# Tuning a minibinder against BLOC-1-related complex subunit 7

Our target is BLOC-1-related complex subunit 7 from Spiruromorpha, possibly just one domain of it.

Target sequence: MLNEIHNIGRGKNWSQLIEEVLKAAEGVTQITERIIQKSNSIFQAQLMATKTEQMLKSLLEVLQSIQEVQAKDGDSMKLLTARSTTLTATVRQLLSTVSYS

Starting minibinder: SPAEAAAAFEQAEKDFLDVVRNPGPGSLIRLLFALLRLLRNARRVLRYSLPSEEGEEEAAKEEKAEEKEEKEDKKEEKAEEAAAA

In silico complex, binder last:
Amino acid sequence: MLNEIHNIGRGKNWSQLIEEVLKAAEGVTQITERIIQKSNSIFQAQLMATKTEQMLKSLLEVLQSIQEVQAKDGDSMKLLTARSTTLTATVRQLLSTVSYS
Amino acid sequence: SPAEAAAAFEQAEKDFLDVVRNPGPGSLIRLLFALLRLLRNARRVLRYSLPSEEGEEEAAKEEKAEEKEEKEDKKEEKAEEAAAA
């Protein structure tokens, strides 16, 4: 279990932080689903669904890389950096799908 | 406001990437806090895109609640960094 490795112990512990991150991602997904349901464009709805899936996949890859960095795997920082950059791009692309028009 | 939410997201993105690019003591904990703020600000931006008058009022109330929650998280983050030092 990811939370078995480490407990920092004075505020939020490691597992509580990961849980909060996943809850925030769930919140993004729930709002995206509400926007999709009210959308007048099938194209926008499909694009938003695709970008949401890409964001969730990228998020899970970042969380996996954080665990690998804790294990001090020699290449894991390069992967964490690449996956973190990809994650911000997927979030930005999702946000761009909800332009006013 | 939508403009304030977009600006907060852009700042959260910059902060997140800064942590990634500048590892140091407690950097994984800082990265998780920065990631949390990134996603919460993305949620805030998306909430302003809901098309209804009631949705706009509710988004403003939730933005204030989320700002309060973010300030509390930053206080926890500083406490974690102080304890680690």

Every structure and binding verdict here is a prediction, untested by experiment.

## Candidate 1

We begin with four binder mutations: Val20→Leu, Leu28→Arg, Leu31→Phe and Phe33→Lys. In the parent, our running best, Val20 touches the target's Thr81 and Ser84. Leu28 sits against target Trp14, Ile66, Val69 and Gln70, Leu31 against Ile66 and Leu80, and Phe33 against Leu17.

Predicted binding is about the same, so we keep the parent. The new side chains retain most of their partners, and even Arg28 and Lys33 still pack, presumably through their hydrocarbon stems.

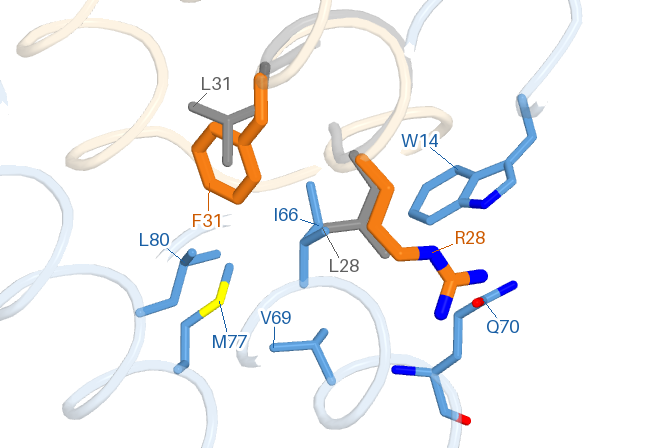
Leu28→Arg and Leu31→Phe near target Trp14, Ile66 and Leu80, with old side chains gray, new ones orange and target residues blue. These views use one predicted model apiece and draw its polar contacts as dashes; some don't hold up in repeat predictions, and the text doesn't count them.

## Candidate 2

Next come Phe9→Tyr, Glu13→Pro and Ala83→Phe. Phe9 rests on target Val91 and Leu95, Glu13 touches Thr88 and forms a salt bridge with Arg92, and Ala83 grazes Arg10.

This candidate is predicted to bind worse. Tyr9 gives up target Val91 but hydrogen-bonds to the Arg92 backbone, while Phe83 stays peripheral. The likeliest culprit is Pro13, since proline lacks the amide hydrogen that the binder's first helix needs there.

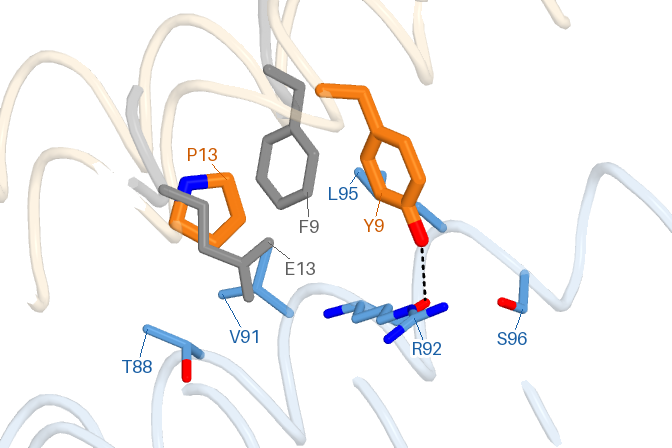
Phe9→Tyr and Glu13→Pro beside target Thr88, Val91, Arg92 and Leu95.

## Candidate 3

Now take Glu10→Gly, Leu28→Ile, Arg43→Glu and Glu80→Asn. Leu28 occupies the patch around target Trp14, and Arg43 lies across target Gly27 and Ile31. The two glutamates make little or no contact.

We see no real change in predicted binding. Ile28 keeps only target Trp14 and Ile66. Glu43 packs where arginine did despite the opposite charge, suggesting that this contact depends little on charge.

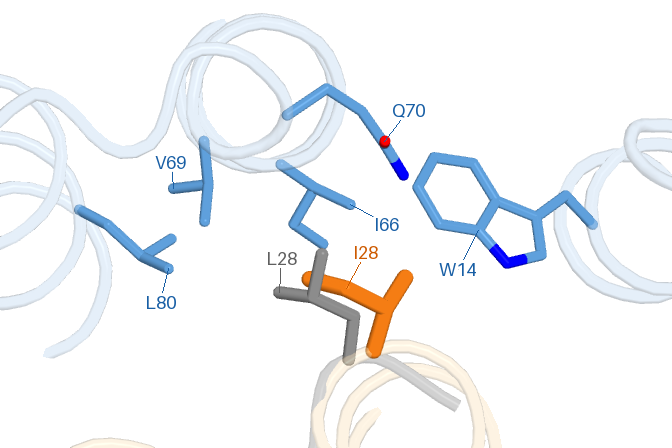
Leu28→Ile among target Trp14, Ile66, Val69 and Gln70.

## Candidate 4

Here we have Phe16→Tyr, Leu36→Trp and Arg40→Phe. Phe16 contacts target Ser84 and Thr88, Leu36 covers target Glu20 and Val21, and Arg40 pairs with that same Glu20.

The candidate is predicted to bind about as well as the parent. Tyr16 adds a hydrogen bond to target Ser84, Trp36 keeps leucine's partners, and Phe40 loses touch. Either the salt bridge matters little or the other mutations offset its loss.

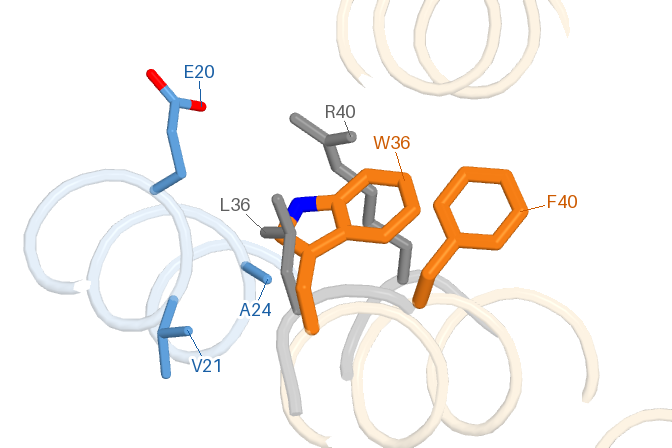
Leu36→Trp and Arg40→Phe opposite target Glu20, Val21 and Ala24.

## Candidate 5

Consider Leu31→Ala, Phe33→Leu, Leu46→Tyr and Glu80→Ile. Leu46 nestles against target Ile35, Leu95 and Val98. Leu31 meets target Ile66 and Leu80, Phe33 meets Leu17, and Glu80 has no lasting partner.

The prediction is worse binding. Ala31 loses its contacts, while Leu33 holds on. Tyr46 reaches further, hydrogen-bonding to target Thr32 and the Leu94 backbone. A bulky, polar-tipped ring may suit this largely hydrophobic pocket poorly, though we cannot separate the mutations.

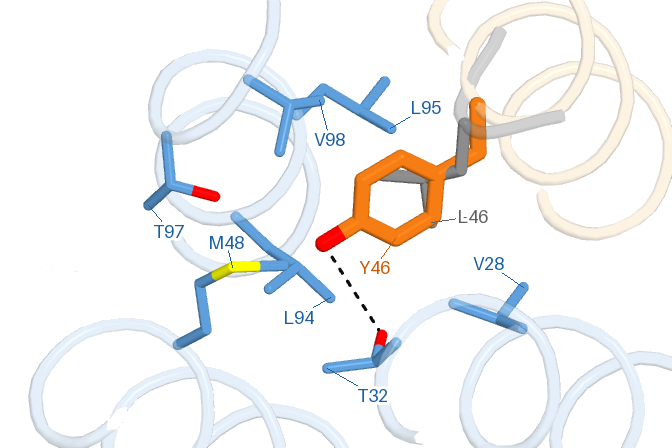
Leu46→Tyr with target Val28, Thr32, Leu94, Leu95 and Val98.

## Candidate 6

This time it is Phe9→Ala, Glu13→Tyr, Leu28→Ile and Ser49→Gln. On the target's last helix, Phe9 touches Val91 and Leu95, Glu13 touches Thr88 and Arg92, and Ser49 touches Val98. Leu28 sits by target Trp14.

This one is predicted to bind worse. Ala9 hardly reaches target Leu95, Tyr13 leans on Thr88 and Arg92, and Gln49 adds Ile35. Since Ile28 appeared earlier without apparent cost, suspicion falls on the other three.

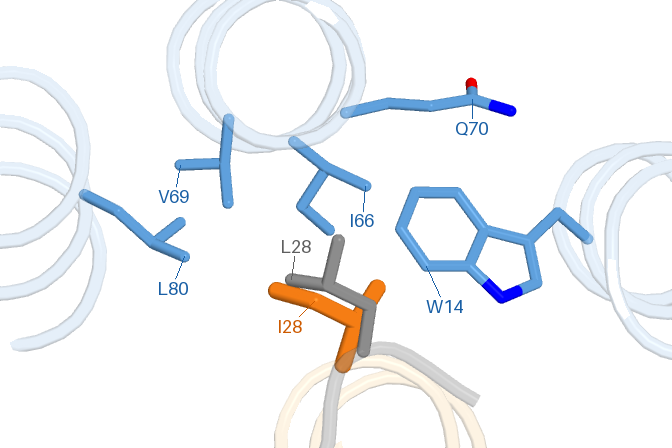
Leu28→Ile facing target Trp14, Ile66 and Val69.

## Candidate 7

Let's try Glu13→Trp, Leu46→Tyr, Leu50→Trp and Pro51→Leu. Glu13 pairs with target Arg92, and Leu46 fills its pocket by target Leu95. In the binder's following loop, Leu50 touches target Arg34 and Ile35, and Pro51 touches Lys38.

The candidate is predicted to bind far worse. It cannot be placed reliably on the target, so we have no new contacts to read. Crowding from the large rings is plausible, but only a guess.

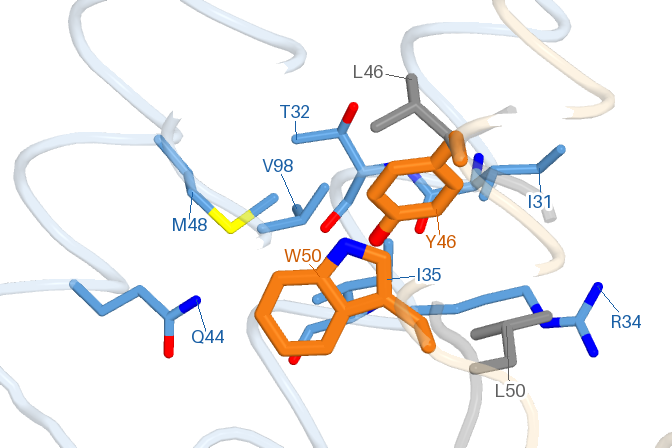
Leu46→Tyr and Leu50→Trp, laid onto the parent's pose, near target Ile31, Arg34, Ile35 and Val98.

## Candidate 8

Now we make Leu32→Val, Leu36→His, Ala42→Trp and Glu76→Tyr. Leu32 contacts target Trp14, Leu17, Ile18 and Ile66. Leu36 covers target Glu20 and Val21, Ala42 touches Leu95, and Glu76 touches Lys12.

Predicted binding gets worse. Val32 loses target Ile18, His36 keeps its partners, and Tyr76 moves to Gly9. Trp42 reaches target Val28, Met55, Val91 and Leu94, while binder Leu46 loses Ile35 and Leu95. The tryptophan may be levering its neighbour out of place.

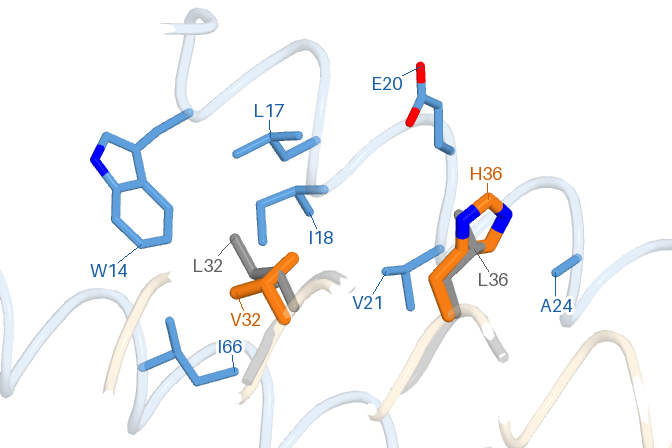
Leu32→Val and Leu36→His along target Trp14, Leu17, Ile18, Glu20 and Val21.

## Candidate 9

Our mutations are Phe9→Ala, Glu10→Ile, Leu28→Phe and Leu39→Ala. Phe9 lies on target Val91 and Leu95, Glu10 brushes Arg92, and Leu28 adjoins Trp14. Leu39 spans target Val21, Ala24, Ala25 and Leu59.

Predicted binding stays roughly level. Both alanines surrender most of their packing, and Ile10 has no stable contact. Perhaps gains elsewhere compensate: Phe28 picks up target Gln67, and binder Leu35 picks up Val62 and Leu63.

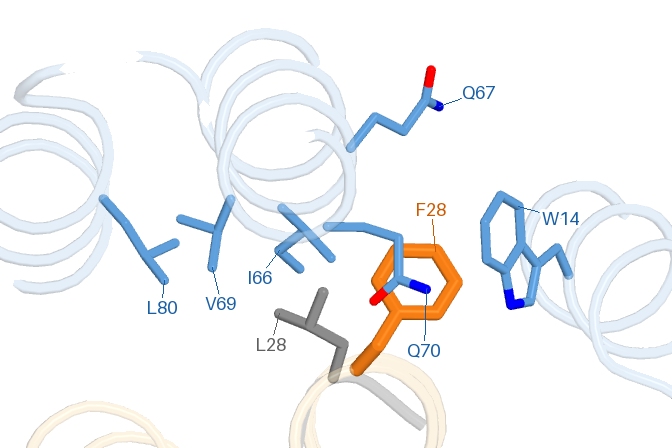
Leu28→Phe amid target Trp14, Ile66, Gln67 and Gln70.

## Candidate 10

Take Glu13→Gln, Val20→Tyr, Leu31→Tyr and Arg47→Phe. Glu13 pairs with target Arg92, Val20 touches Thr81 and Ser84, and Leu31 touches Ile66 and Leu80. Arg47 rests on target Ile31, near the similarly charged Arg34.

The result is predicted to bind worse. Gln13 hydrogen-bonds to target Arg92, Tyr31 does so to Ser84, and Phe47 removes the repulsion. But binder Phe16 and Leu17 both lose target Thr88, so the tyrosines may be nudging the first helix aside.

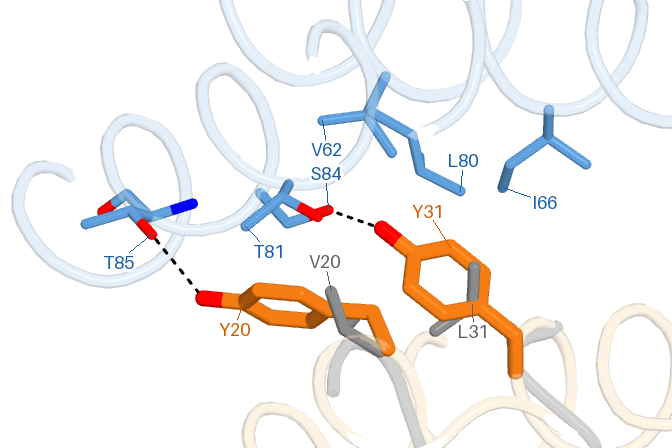
Leu31→Tyr and Val20→Tyr by target Ile66, Leu80, Thr81 and Ser84.

## Candidate 11

Leu32→Tyr, Leu36→Val, Arg40→Trp and Arg47→Leu all fall on the binder's second helix. Leu32 sits among target Trp14, Leu17, Ile18 and Ile66. Leu36 and Arg40 share target Glu20, and Arg47 meets Ile31.

The candidate is predicted to bind much like the parent. Tyr32 adds target Leu63, Val36 adds Ile5, Trp40 merely skims Met1, and Leu47 keeps Ile31. Once again, the Glu20 salt bridge looks dispensable.

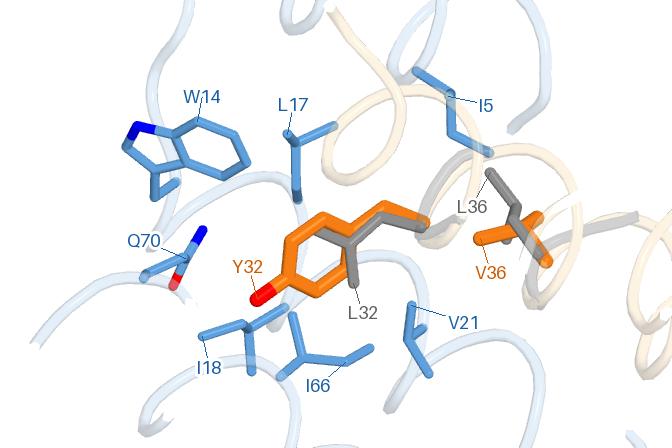
Leu32→Tyr and Leu36→Val with target Ile5, Trp14, Leu17, Val21 and Ile66.

## Candidate 12

Next are Val20→Leu, Leu36→Lys, Leu39→Phe and Ala42→Ile. Val20 faces target Thr81 and Ser84, Leu36 faces Glu20 and Val21, Leu39 faces the patch around Ala24 and Leu59, and Ala42 faces Leu95.

Predicted binding hardly moves. Leu20 shifts to target Leu80, and Lys36 takes over the Glu20 salt bridge from binder Arg40. Phe39 extends to target Val28, Met55 and Leu87, and Ile42 meets Val28 and Val91. This central stretch seems to accept moderate bulk without rewarding it.

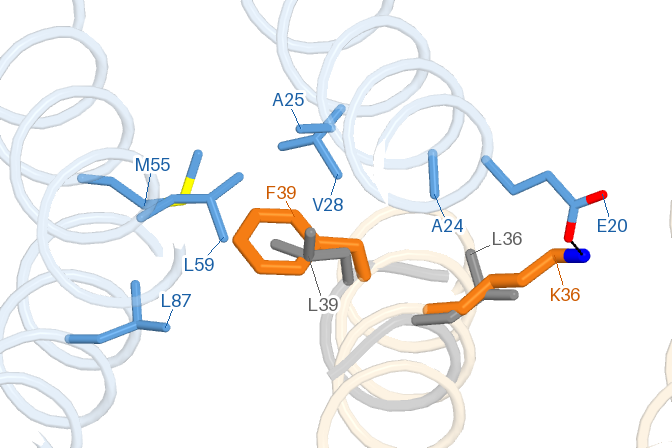
Leu39→Phe and Leu36→Lys against target Glu20, Ala24, Met55 and Leu59.

## Candidate 13

Now consider Ala6→Arg, Glu13→Ala and Ser49→Ala. Ala6 has no lasting contact, Glu13 engages target Thr88 and Arg92, and Ser49 touches target Val98.

This candidate is predicted to bind better, and it becomes the parent. Arg6 hydrogen-bonds to the backbone of target Leu95 and Val98, plausibly using the free carbonyls at that helix's end. Ala49 keeps Val98, while Ala13 gives up the salt bridge. Alanine's liking for helices may also help, but no single mutation can take the credit.

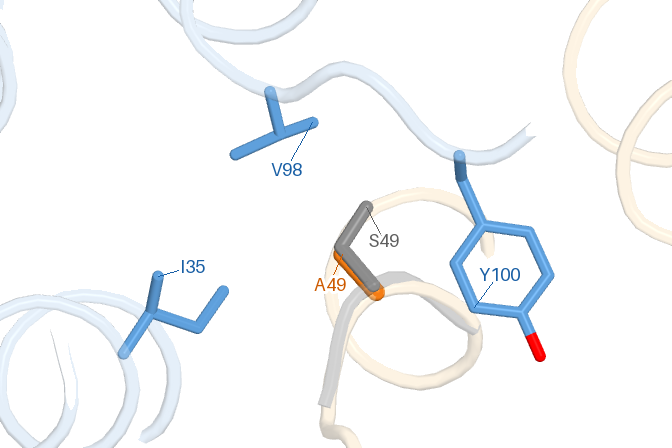
Ser49→Ala beside target Ile35, Val98 and Tyr100.

## Candidate 14

To that parent we add Arg21→Tyr, Leu36→Phe, Leu39→Trp and Arg40→Trp. Arg21 grazes target Thr85, Leu36 and Arg40 share Glu20, and Leu39 covers Val21, Ala24, Ala25 and Leu59.

Binding is predicted to be far worse. Tyr21 hydrogen-bonds to target Thr85, Phe36 slides to Ala24, Trp40 finds no partner, and Trp39 stretches to Met55, Leu87 and Val91. Meanwhile binder Leu35, Arg47 and Leu50 each lose contact with a target neighbour. Tryptophan may overfill position 39, where phenylalanine was tolerated.

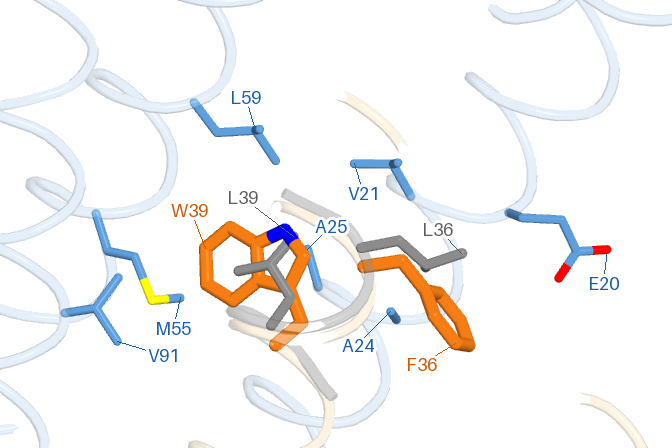
Leu39→Trp and Leu36→Phe near target Ala24, Met55, Leu59 and Val91.

## Candidate 15

Here are Leu17→Phe, Arg21→Tyr, Leu35→Ile and Leu46→Phe. Binder Leu17 touches target Ser84 and Thr88, Arg21 brushes Thr85, and Leu35 touches Val21 and Leu59. Leu46 sits among target Ile31, Ile35, Leu95 and Val98.

We get worse predicted binding. Tyr21 again bonds to target Thr85, Phe17 trades Ser84 for Thr85, and Ile35 trades Leu59 for Leu87. Phe46 gains neighbours, as tyrosine did. With no hydroxyl here, ring bulk itself becomes a suspect.

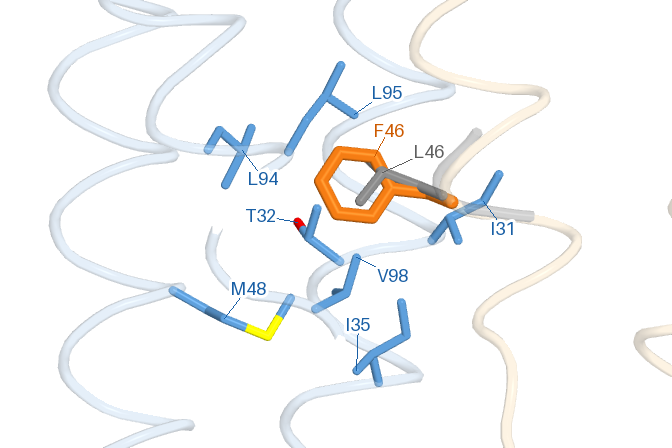
Leu46→Phe surrounded by target Ile31, Thr32, Ile35, Leu95 and Val98.

## Candidate 16

We turn to Leu28→Phe, Leu31→Lys, Ala49→Ser and Leu50→Phe. Leu28 touches target Trp14, Val69 and Gln70, and Leu31 touches Ile66 and Leu80. Ala49 meets target Val98, and Leu50 meets Ile31, Arg34 and Ile35.

The candidate is predicted to bind worse. Phe28 packs as it did earlier and Ser49 keeps Val98, but Phe50 retains only target Arg34. That lost packing may matter, as may placing the charge of Lys31 beside hydrophobic Ile66 and Leu80.

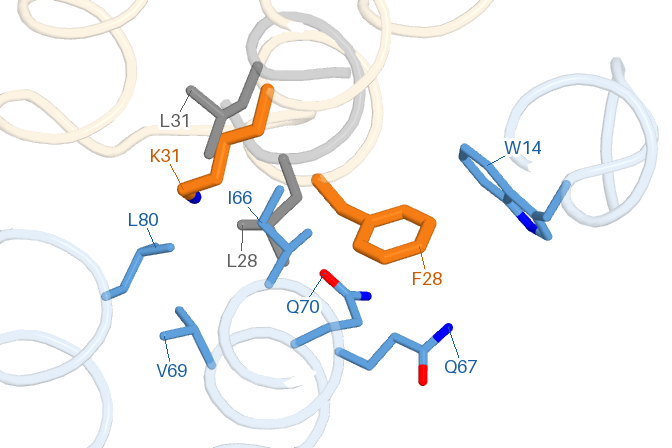
Leu28→Phe and Leu31→Lys by target Trp14, Ile66, Gln70 and Leu80.

## Candidate 17

Now try Ile29→Met, Ala42→Ser, Val45→Pro and Leu46→Ala. Ile29 lies on target Trp14 and Leu17, while the other three gather around target Leu95.

This combination is predicted to bind far worse, and no trustworthy bound arrangement emerges. We can only infer that Pro45 disrupts the binder's second helix while Ala46 leaves its pocket underfilled.

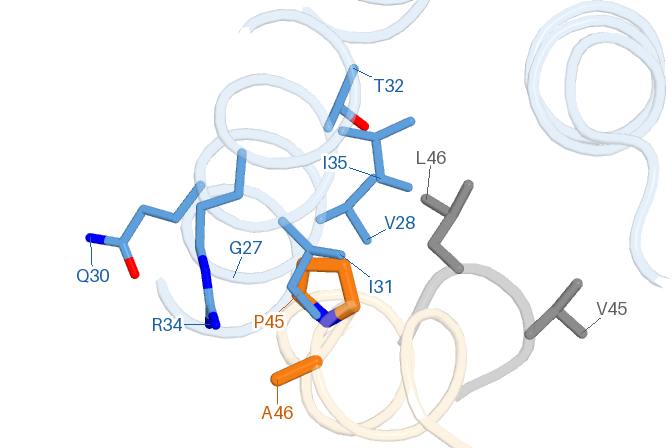
Leu46→Ala and Val45→Pro, overlaid on the parent's pose, with target Val28, Ile31 and Ile35.

## Candidate 18

Take Ser27→Val, Leu28→Pro, Leu31→Ala and Glu80→Ala. Ser27 has no stable partner, and Glu80 just brushes target Lys12. Leu28 touches target Trp14, Val69 and Gln70, and Leu31 touches Ile66 and Leu80.

The candidate is predicted to bind better, so all four mutations carry forward. Val27 reaches target Met77, Pro28 keeps leucine's partners, and Ala31 keeps Ile66. Binder Val20 gains a backbone hydrogen bond to target Thr81, and Leu46 gains Val28. Proline is often comfortable near a helix's start, as here, and together these mutations may let the binder settle closer.

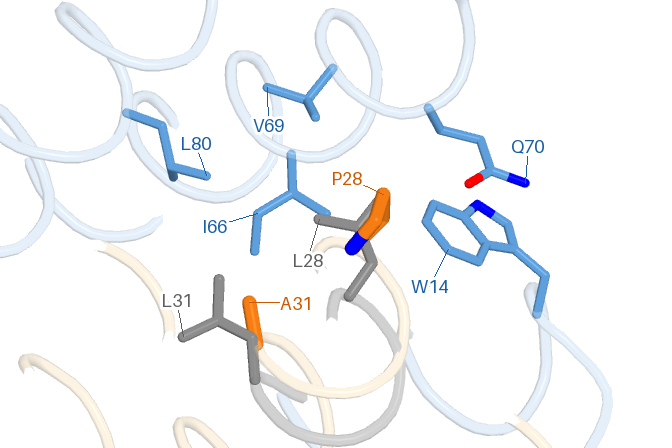
Leu28→Pro and Leu31→Ala opposite target Trp14, Ile66, Val69 and Gln70.

## Candidate 19

Next we make Phe33→Pro, Arg43→Ala and Leu46→His. Phe33 touches target Leu17, Arg43 touches Gly27 and Ile31, and Leu46 fills the pocket between target Ile35 and Leu95.

Predicted binding is far worse. The binder shifts, and its Arg6 and Val20 lose their hydrogen bonds to target Leu95 and Thr81. Ala43 scarcely makes contact, and His46 bonds to target Thr32 but loses Ile35. A mid-helix proline and a polar ring in a greasy pocket are both plausible causes.

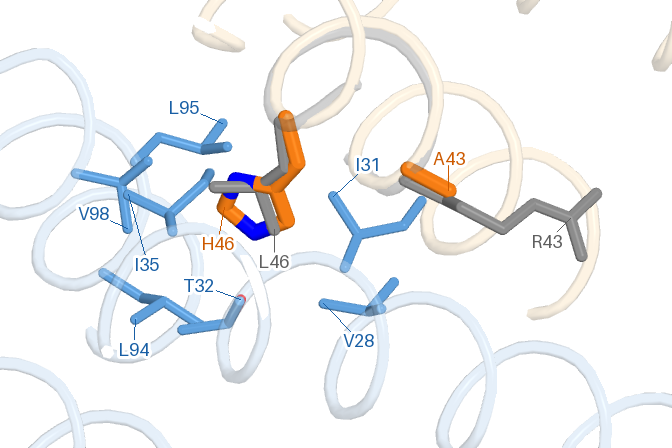
Leu46→His and Arg43→Ala near target Val28, Ile31, Thr32 and Leu95.

## What the predictions favor

Our best design is candidate 18, which carries Ala6→Arg, Glu13→Ala, Ser27→Val, Leu28→Pro, Leu31→Ala, Ser49→Ala and Glu80→Ala.

Final sequence: SPAEARAAFEQAAKDFLDVVRNPGPGVPIRALFALLRLLRNARRVLRYALPSEEGEEEAAKEEKAEEKEEKEDKKEEKAAEAAAA

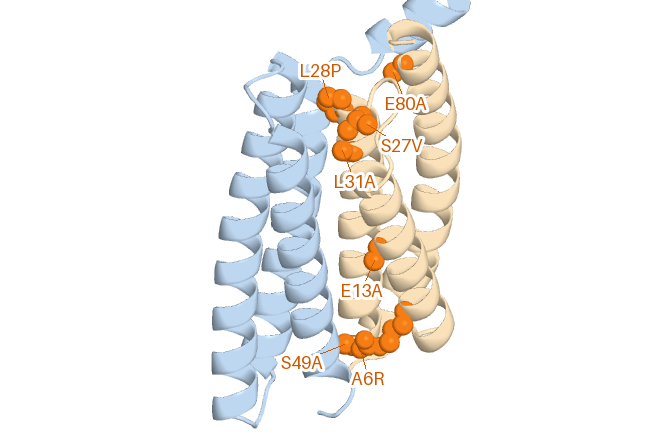
The final complex, with the target pale blue, the binder pale orange and side chains that differ from the start as orange spheres.

So what does this target want? The predictions favor a hydrophobic stripe along the binder's second helix, where Leu32, Leu35, Leu39 and Leu46 run from target Trp14 and Ile66 to Leu95 and Val98. Alongside, binder Phe9, Phe16, Leu17 and Val20 follow the target's last helix. Leucine looks safest at position 46, since every candidate replacing it is predicted to bind worse, though always with other mutations present.

The predicted gains come in groups, toward the ends of the interface. One combines Arg6, reaching the target's backbone, with alanines at 13 and 49. The other features Val27 against target Met77, with compact Pro28 and Ala31. Neither the salt bridge from binder position 13 nor the one from 40 appears essential.

The predictions argue against mid-helix prolines, tryptophan at binder positions 39 or 42, rings at 46, and lysine or tyrosine at 31. Extra contacts alone are a poor guide: the favored side chains seem to be those that fit without displacing their neighbours.